# A nanobody interface on 7-cyano-7-deazaguanine synthase

The target is 7-cyano-7-deazaguanine synthase from Methanopyri: MATTVVLCSGGLDSSVIAKWAVEELGGRVICLFVDYGQRNAPFERRAAERIAEAVGAEFETVGTFWLRRLCPDNPMFAGRLPREAGTEDLSANWLPARNWNLLGVAAALCDHLYLEGEDDEFHIVWGINAEEAERFPDNTKEFADAVAEALKRGLPSRPRLHSPLAELYKPGIVRLGSELGAPMELSVSCYNPIWEDDTPVHCGECEACYHRKRAFERAGIEDPTEYLE

The starting binder is a nanobody of 120 residues: EVQLVESGGGVVQPGGSLRLSCAASGFTIKDYNLYWYRQAAGIERELIASIYFFGWTRYVDSVKGRFTISRDNSENTMYLQMNSLRAEDTGLYYCAAVNLKDRDPRLAYWGQGTLVTVSS

This is the structural model for those sequences.
């Protein structure tokens, strides 16, 4: 019996990897939302839950609020909006050890389930991509390969790490998601989202909305996102 | 010059097998998702099988278990093994390629098609 833990942030990439995990790996799939104090955590957590429901996965949450204690003045905790891409300072957008901690939380869950004795095959899926790899060292394929080796050596559950989006830019991710039938309309990119019924609505005016619209346009895929008028 | 050239089509009896090839020139298929489409007379072209640059495969239900898509990056060629062929499999078979790693993956390369006829 196999169990897959998907690191599900509620963003666009999350919707694609969640669908990918269900379709390509099968078995028990758990979408794990890690709340480290991010600006839109309540909206993103709801999006991650709806994505899990839509793909037929289980949903779990965990908080790592201790990171705020170690990094109290980090701009990512102060609720500051990121600057436009291309000119951003690493220090302004870098949350110390973010992906290290996310992978650690997923790995702990795998080991816990292994010790319970129900499953003997474990997988971790995360949504690193080529755009983020250009900016952040913990999003590179080189980092992913190093962590995959560490997981094999350091954990009795020996989870396999999958990085299906690692070499894709946003338009390629959108196209993959469309081909898989991923619930991209349930994901949240917007800095100022609202919920109408069970669907997130994007403001259409923020930087994140611009990048999202551009990704669908460049993919040649009709944008399923609801935007405010 | 970029080309995709299909081959291996022909006439076959129901229950028979064919292997289609799609040879690429002018680019390397390593970074591309590759697709097989088919088009029966009077019907829109339909996607039937996909193989992603990282090796994943997908099939429509009507061909699952009967058709197998594969790729050989060293020969720059994709294949479609078709088993247990039925009359409804008759049509033109096209290959297509898309670079999903591109920042603008709208562009596709298409072959000209190879005819498969399943008749008693």
């Amino acid at each position: 019996m196999a169990t897959t833990v998907v690191l599900c942030s509620g963003g666009l990439d999350s919707s694609v990897i969640a669908k990918w995990a269900v379709e390509e790996l099968g078995g028990r799939v758990i979408c794990l939302f890690v709340d480290y104090g991010q600006r839109n955590a309540p909206f993103e957590r709801r999006a991650a839950e709806r994505i899990a429901e839509a793909v037929g996965a289980e949903f779990e949450t965990v908080g790592t609020f201790w990171l705020r204690r170690l990094c109290p003045d980090n701009p990512m905790f102060a609720g500051r909006l990121p600057r436009e891409a291309g000119t951003e300072d690493l220090s302004a957008n870098w949350l110390p050890a973010r992906n290290w901690n996310l992978l650690g939380v997923a790995a702990a869950l795998c080991d816990h389930l292994y010790l319970e004795g129900e499953d003997d095959e474990f997988h971790i899926v995360w949504g690193i991509n080529a755009e983020e790899a250009e900016r952040f060292p913990d999003n590179t394929k080189e980092f992913a390969d190093a962590v995959a080796e560490a997981l094999k050596r350091g954990l009795p559950s020996r989870p396999r790490l999958h990085s299906p989006l690692a070499e894709l830019y946003k338009p390629g991710i959108v196209r993959l998601g469309s081909e898989l039938g991923a619930p991209m309309e349930l994901s949240v990119s917007c800095y100022n989202p609202i919920w109408e019924d069970d669907t997130p609505v994007h403001c259409g005016e923020c930087e994140a909305c611009y990048h999202r619209k551009r990704a669908f346009e460049r993919a040649g895929i009709e944008d399923p996102t609801e935007y405010l008028e | 010059e970029v080309q995709l050239v299909e081959s291996g089509g022909g006439v076959v009896q129901p229950g028979g097998s064919l292997r289609l090839s799609c040879a690429a020139s002018g680019f390397t298929i390593k970074d591309y998702n590759l697709y097989w489409y088919r088009q029966a007379a009077g019907i829109e072209r339909e996607l039937i099988a996909s193989i992603y640059f990282f090796g994943w495969t997908r099939y429509v239900d009507s061909v699952k278990g009967r058709f197998t898509i594969s790729r050989d990056n060293s020969e720059n060629t994709m294949y479609l093994q078709m088993n247990s062929l039925r009359a409804e499999d008759t049509g033109l078979y096209y290959c297509a390629a898309v670079n999903l790693k591109d920042r603008d993956p709208r562009l596709a390369y298409w072959g000209q098609g190879t005819l498969v006829t399943v008749s008693s």

The site is largely helical, with hydrophobic residues, including the target's Trp20, Leu168 and Leu176, lying among Glu23, Glu24, Glu134, Glu167 and Glu179. The nanobody meets it mainly through its CDR2 and CDR3 loops, while Tyr35 of CDR1 hydrogen-bonds to target Glu179. Residues are numbered sequentially along each chain, not by an antibody scheme.

All structures and outcomes here are computed predictions, not measurements. Each candidate carries one edit and is compared with the current lead, initially the starting design.

## The CDR3 arginines and the contact with Glu179

The first candidate changes arginine 106 to aspartate in CDR3, where the arginine rests against target Arg218, Ala219 and Gly220. When it comes to this edit, predicted binding gets much worse. No reliable bound arrangement emerges, so the new contacts are unknown. The arginine has no salt bridge to lose, which suggests that the packing of its long side chain matters.

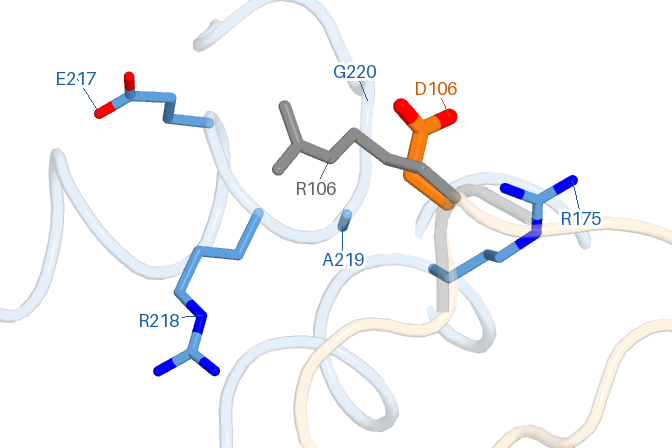
Arginine 106 to aspartate, with the old side chain in gray, the new one in orange, and target residues, including Arg218, Ala219 and Gly220, in blue. Throughout, dashed lines are the polar contacts of just the one model drawn; the text goes by what most predictions agree on, which may be fewer bonds.

In CDR2, tyrosine 52 to serine replaces a residue that lies against target Leu176 and hydrogen-bonds to Glu179. For this binder, the edit is predicted to hinder binding severely, and the nanobody cannot be placed with confidence. Serine keeps a hydroxyl, but probably cannot reach the glutamate or cover the leucine without the ring.

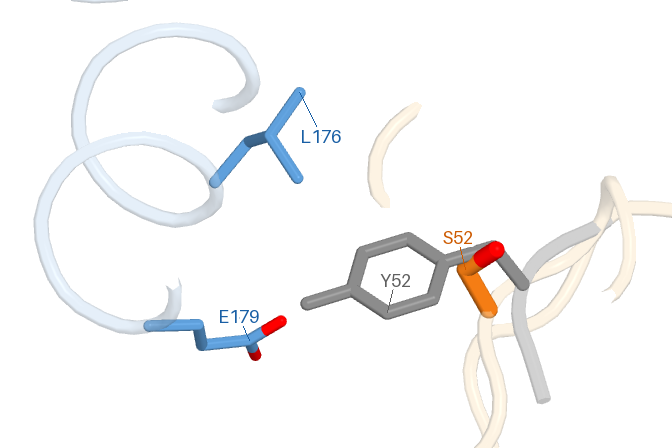
Tyrosine 52 to serine, beside target Leu176 and Glu179.

The next candidate changes arginine 103 to lysine in CDR3. The arginine forms a salt bridge with target Glu134 and leans on Tyr169. In the predictions, this edit appears to be about neutral, and it is not carried forward. Lys103 still touches Tyr169 but loses the salt bridge, so that particular pairing seems dispensable, at least while a positive charge remains nearby.

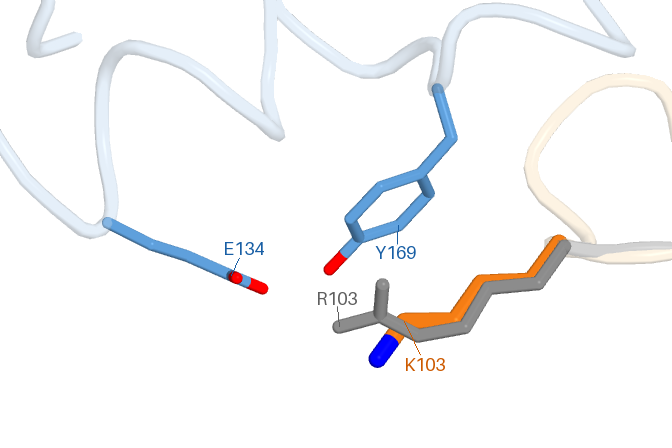
Arginine 103 to lysine, beside target Glu134 and Tyr169.

Arginine 103 to methionine puts an uncharged chain in place of the same partner of target Glu134 and Tyr169. With this edit, modelled binding gets far worse, and the complex has no dependable structure. Methionine is long and flexible like lysine, so the contrast between them points to positive charge as the likely requirement.

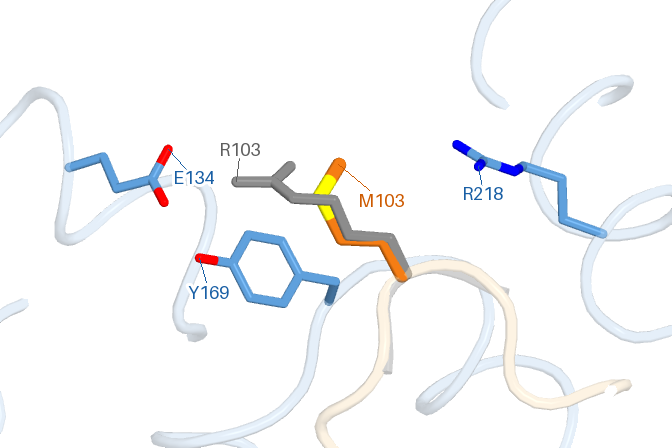
Arginine 103 to methionine, with target Glu134, Tyr169 and Arg218.

## The Trp20 helix and the region around Ala219

Tryptophan 56 to lysine alters a CDR2 residue nestled among target Trp20, Glu24, Pro164 and Leu176. For this binder, the edit is computed to be roughly binding-neutral, and the current lead keeps its tryptophan. Lys56 trades the ring's packing for a salt bridge with Glu24, while the binder's Tyr52 loses its hydrogen bond to target Glu179. The new charge pair may offset those losses.

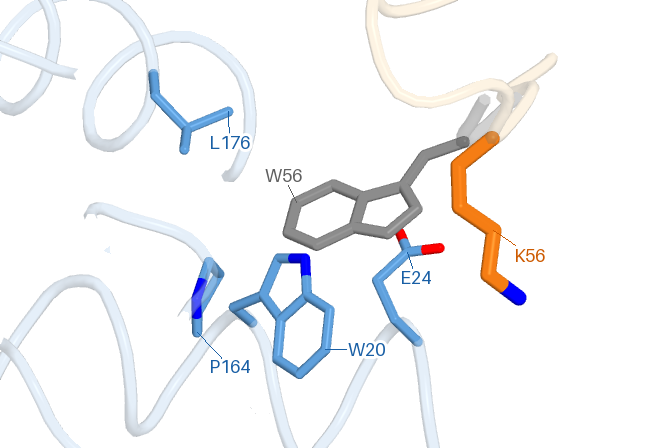
Tryptophan 56 to lysine, among target Trp20, Glu24, Pro164 and Leu176.

Further along CDR2, arginine 58 to isoleucine replaces a side chain that forms a salt bridge with target Glu23 and contacts Leu180. According to the calculations, the edit appears to compromise binding, and it leaves the bound geometry uncertain. Isoleucine could in principle suit a neighbouring leucine, but it offers nothing to the glutamate, which may explain the decline.

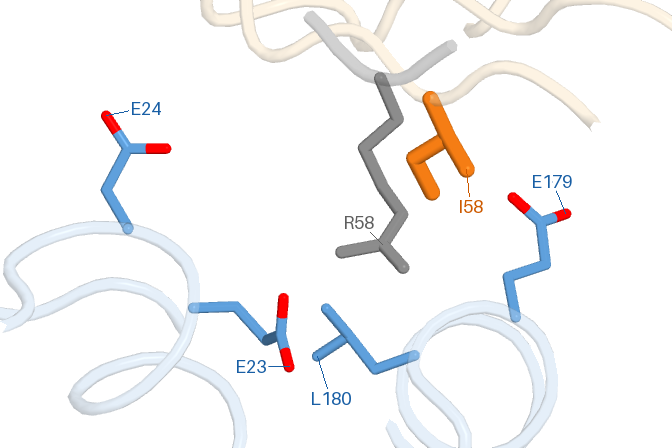
Arginine 58 to isoleucine, near target Glu23 and Leu180.

Arginine 106 to threonine returns to the CDR3 contact with target Arg218, Ala219 and Gly220. Here predicted binding gets worse, with no trustworthy placement of the nanobody. Both threonine and aspartate are probably too short to reproduce the arginine's packing. The larger penalty for aspartate may reflect its negative charge on a generally acidic site.

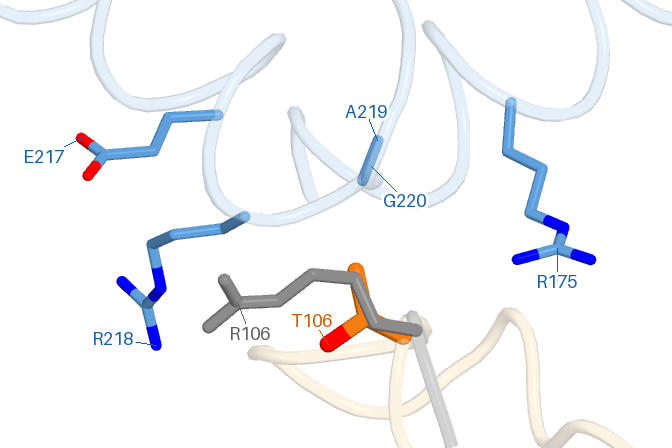
Arginine 106 to threonine, with target Glu217, Arg218, Ala219 and Gly220.

Phenylalanine 54 to tyrosine adds a hydroxyl to a CDR2 ring that only grazes target Pro164. For this nanobody, the edit is expected to make little difference to binding, and it is not retained. Tyr54 both touches target Trp20 and hydrogen-bonds to it. An added hydrogen bond need not be a net gain, perhaps because the groups involved must give up interactions with water.

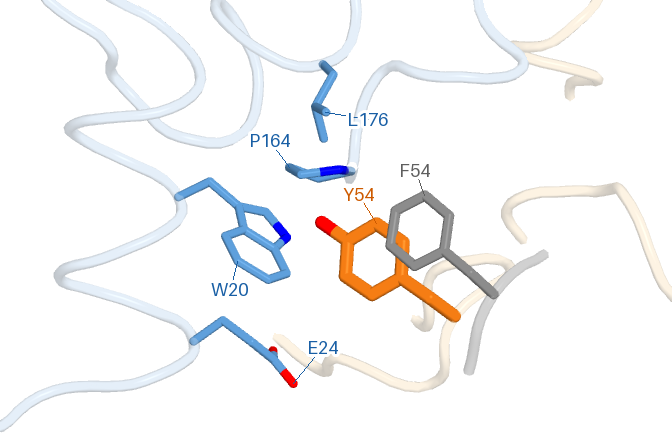
Phenylalanine 54 to tyrosine, near target Trp20 and Pro164.

## The acidic residues Glu134, Glu167 and Glu179

Arginine 103 to glutamate reverses the charge of the CDR3 residue that pairs with target Glu134 and rests on Tyr169. In the predictions, the edit appears to compromise binding heavily, and no convincing complex is obtained. Repulsion from Glu134 is plausible, although the methionine result suggests that simply removing the positive charge is enough. Of the replacements at this position, only lysine is tolerated.

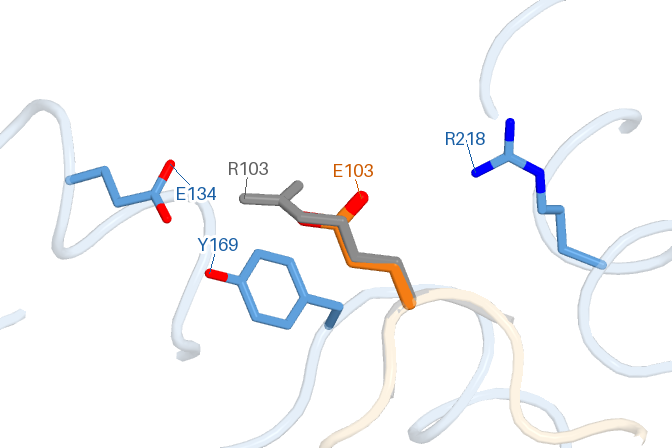
Arginine 103 to glutamate, with target Glu134, Tyr169 and Arg218.

Also in CDR3, lysine 101 to glutamine changes a residue that lies along target Glu167 and forms a salt bridge with it. With this edit, computed binding gets much worse. The new contacts cannot be assigned reliably, but a neutral amide is presumably a poor substitute for the charge pair, even though it can donate hydrogen bonds.

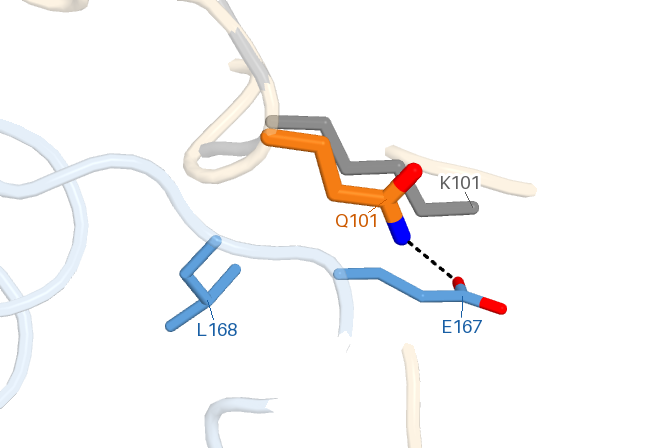
Lysine 101 to glutamine, beside target Glu167 and Leu168.

Tyrosine 52 to arginine introduces a positive charge where the CDR2 ring covers target Leu176 and its hydroxyl bonds to Glu179. For this binder, the edit is predicted to hinder binding greatly, and the binding mode is unresolved. A nearby glutamate evidently does not guarantee that arginine will fit. Together with serine, this result suggests that the position needs the ring and hydroxyl as tyrosine arranges them.

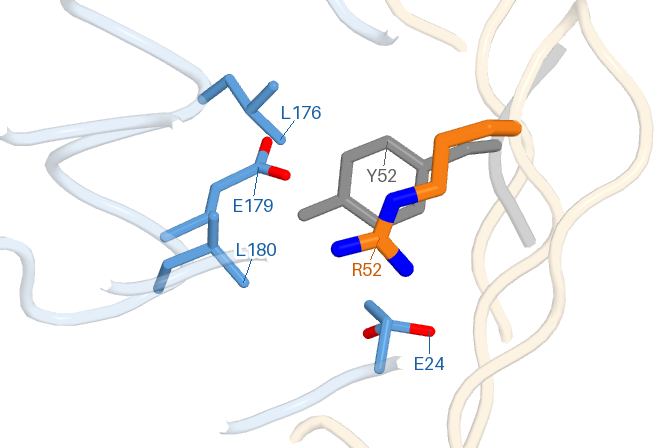
Tyrosine 52 to arginine, with target Glu24, Leu176, Glu179 and Leu180.

Lysine 101 to methionine gives the CDR3 salt-bridge partner of target Glu167 an uncharged side chain of similar size. By the calculations, the edit appears to weaken binding sharply, again without a credible bound structure. Since neither polar glutamine nor nonpolar methionine stands in for lysine, its charge is probably what counts.

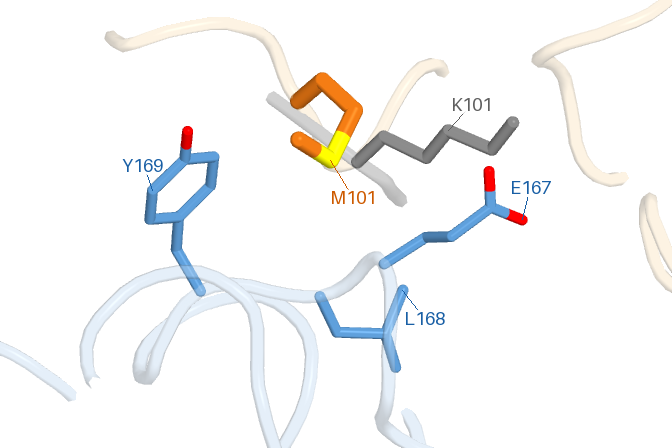
Lysine 101 to methionine, laid onto the current lead's pose beside target Glu167, Leu168 and Tyr169.

## The Arg175 helix and its surroundings

Proline 105 to valine alters a CDR3 residue that sits against target Pro171 and Ala219 and hydrogen-bonds through its backbone to Arg175. When it comes to this edit, predicted binding gets better, and the candidate becomes the current lead.

Val105 keeps those contacts, adds packing against target Gly172 and Arg175, and forms a backbone-to-backbone hydrogen bond with Arg218. The binder's Asp104 now touches Arg218 too, although its Val98 loses contact with Arg175. Unlike proline, valine has a backbone NH to donate and no ring restraining the main chain, which may let the loop settle more closely.

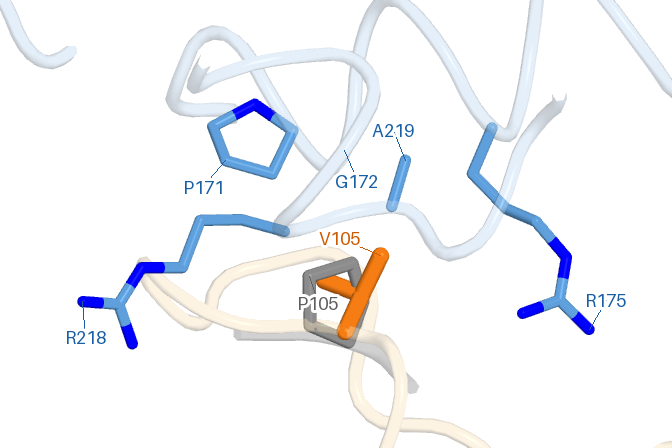
Proline 105 to valine, among target Pro171, Gly172, Arg175, Arg218 and Ala219.

On that background, phenylalanine 54 to proline replaces the CDR2 ring that brushes target Pro164. For this binder, the edit is predicted to help binding, and it joins Val105 in the current lead. Pro54 makes no persistent contact with the target, so contacts do not explain the gain. Proline may favor a useful loop shape in a way that neither phenylalanine nor tyrosine does.

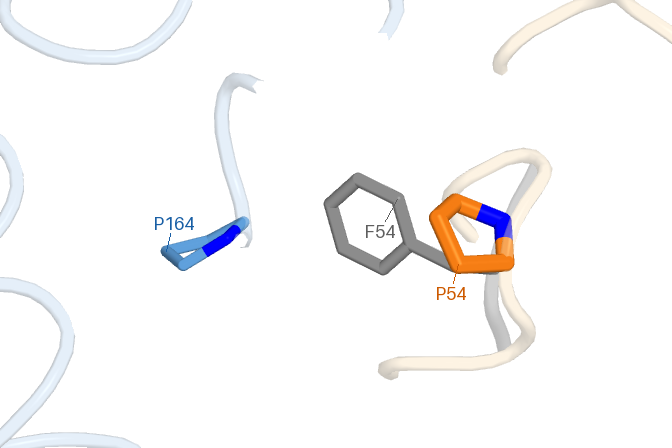
Phenylalanine 54 to proline, near target Pro164.

Valine 98 to leucine lengthens a CDR3 side chain whose contact with target Arg175 comes and goes among the preceding models. In the predictions, the edit appears to boost binding, and it is carried forward. Leu98 lies against Arg175, and the binder's Leu100 gains a contact with target Leu168. The larger side chain may fill the space better and adjust the seating of the loop.

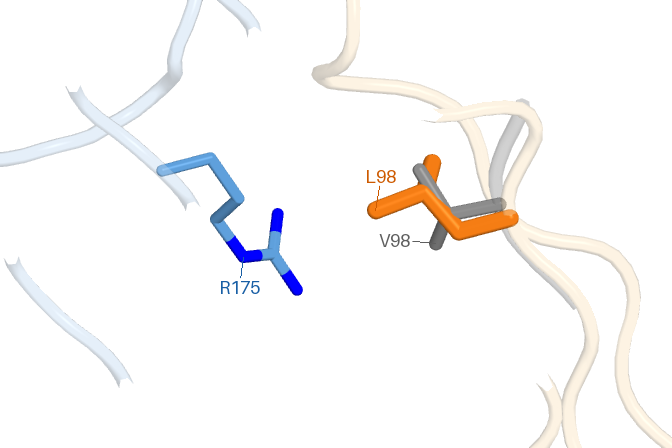
Valine 98 to leucine, beside target Arg175.

Arginine 58 to histidine changes the CDR2 residue that pairs with target Glu23 and touches Leu180. With this edit, modelled binding gets worse, so the current lead keeps its arginine. His58 preserves the leucine contact but not the salt bridge. Histidine is shorter and mostly uncharged, and its result, like that of isoleucine, suggests that the pairing with Glu23 matters.

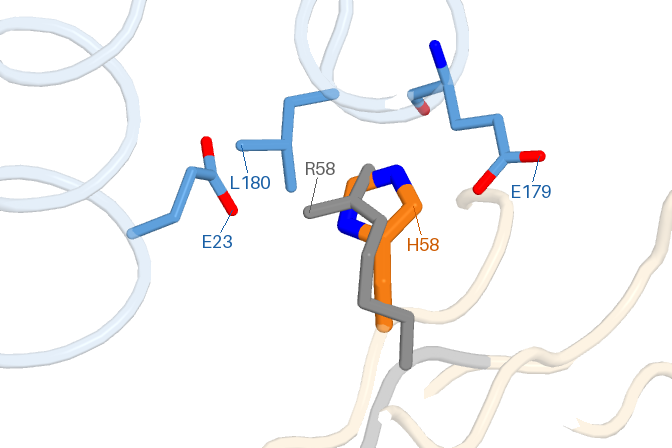
Arginine 58 to histidine, with target Glu23, Glu179 and Leu180.

## The interface as a whole

The best design combines valine 98 to leucine, proline 105 to valine and phenylalanine 54 to proline. It is predicted to bind far better than the starting nanobody, and its interface is modelled with confidence.

Its sequence is: EVQLVESGGGVVQPGGSLRLSCAASGFTIKDYNLYWYRQAAGIERELIASIYFPGWTRYVDSVKGRFTISRDNSENTMYLQMNSLRAEDTGLYYCAALNLKDRDVRLAYWGQGTLVTVSS

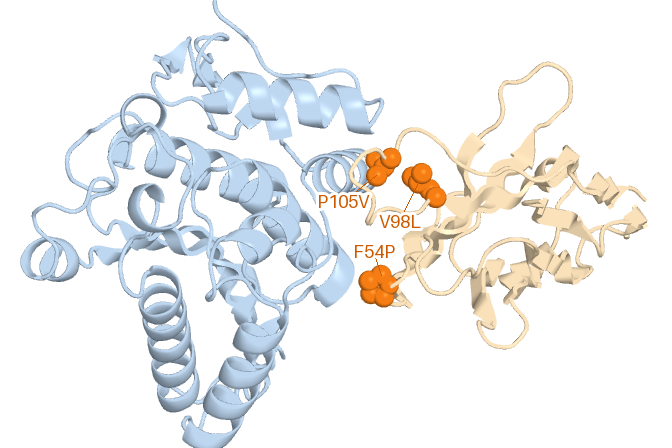
The whole final complex, with the target in pale blue, the binder in pale orange and the side chains that differ from the start as orange spheres.

The predictions favor a binder that meets this target's glutamates with long, positive side chains: Arg58 for Glu23, Lys101 for Glu167, and arginine or lysine at position 103 near Glu134. They also favor keeping the binder's Tyr52 against target Leu176 and Glu179, and its Arg106 along Arg218 to Gly220. The binder's Tyr35, Phe53 and Leu100 contribute contacts as well, but their importance is untested, and position 56 accepts either tryptophan or lysine.

The predicted gains come from aliphatic side chains near target Arg175, namely the binder's Leu98 and Val105, and from proline at position 54, where an aromatic contact seems unnecessary. The binder edits to avoid are those that remove the positive charge at positions 58, 101 or 103, put a short or acidic residue at 106, or give up the tyrosine at 52.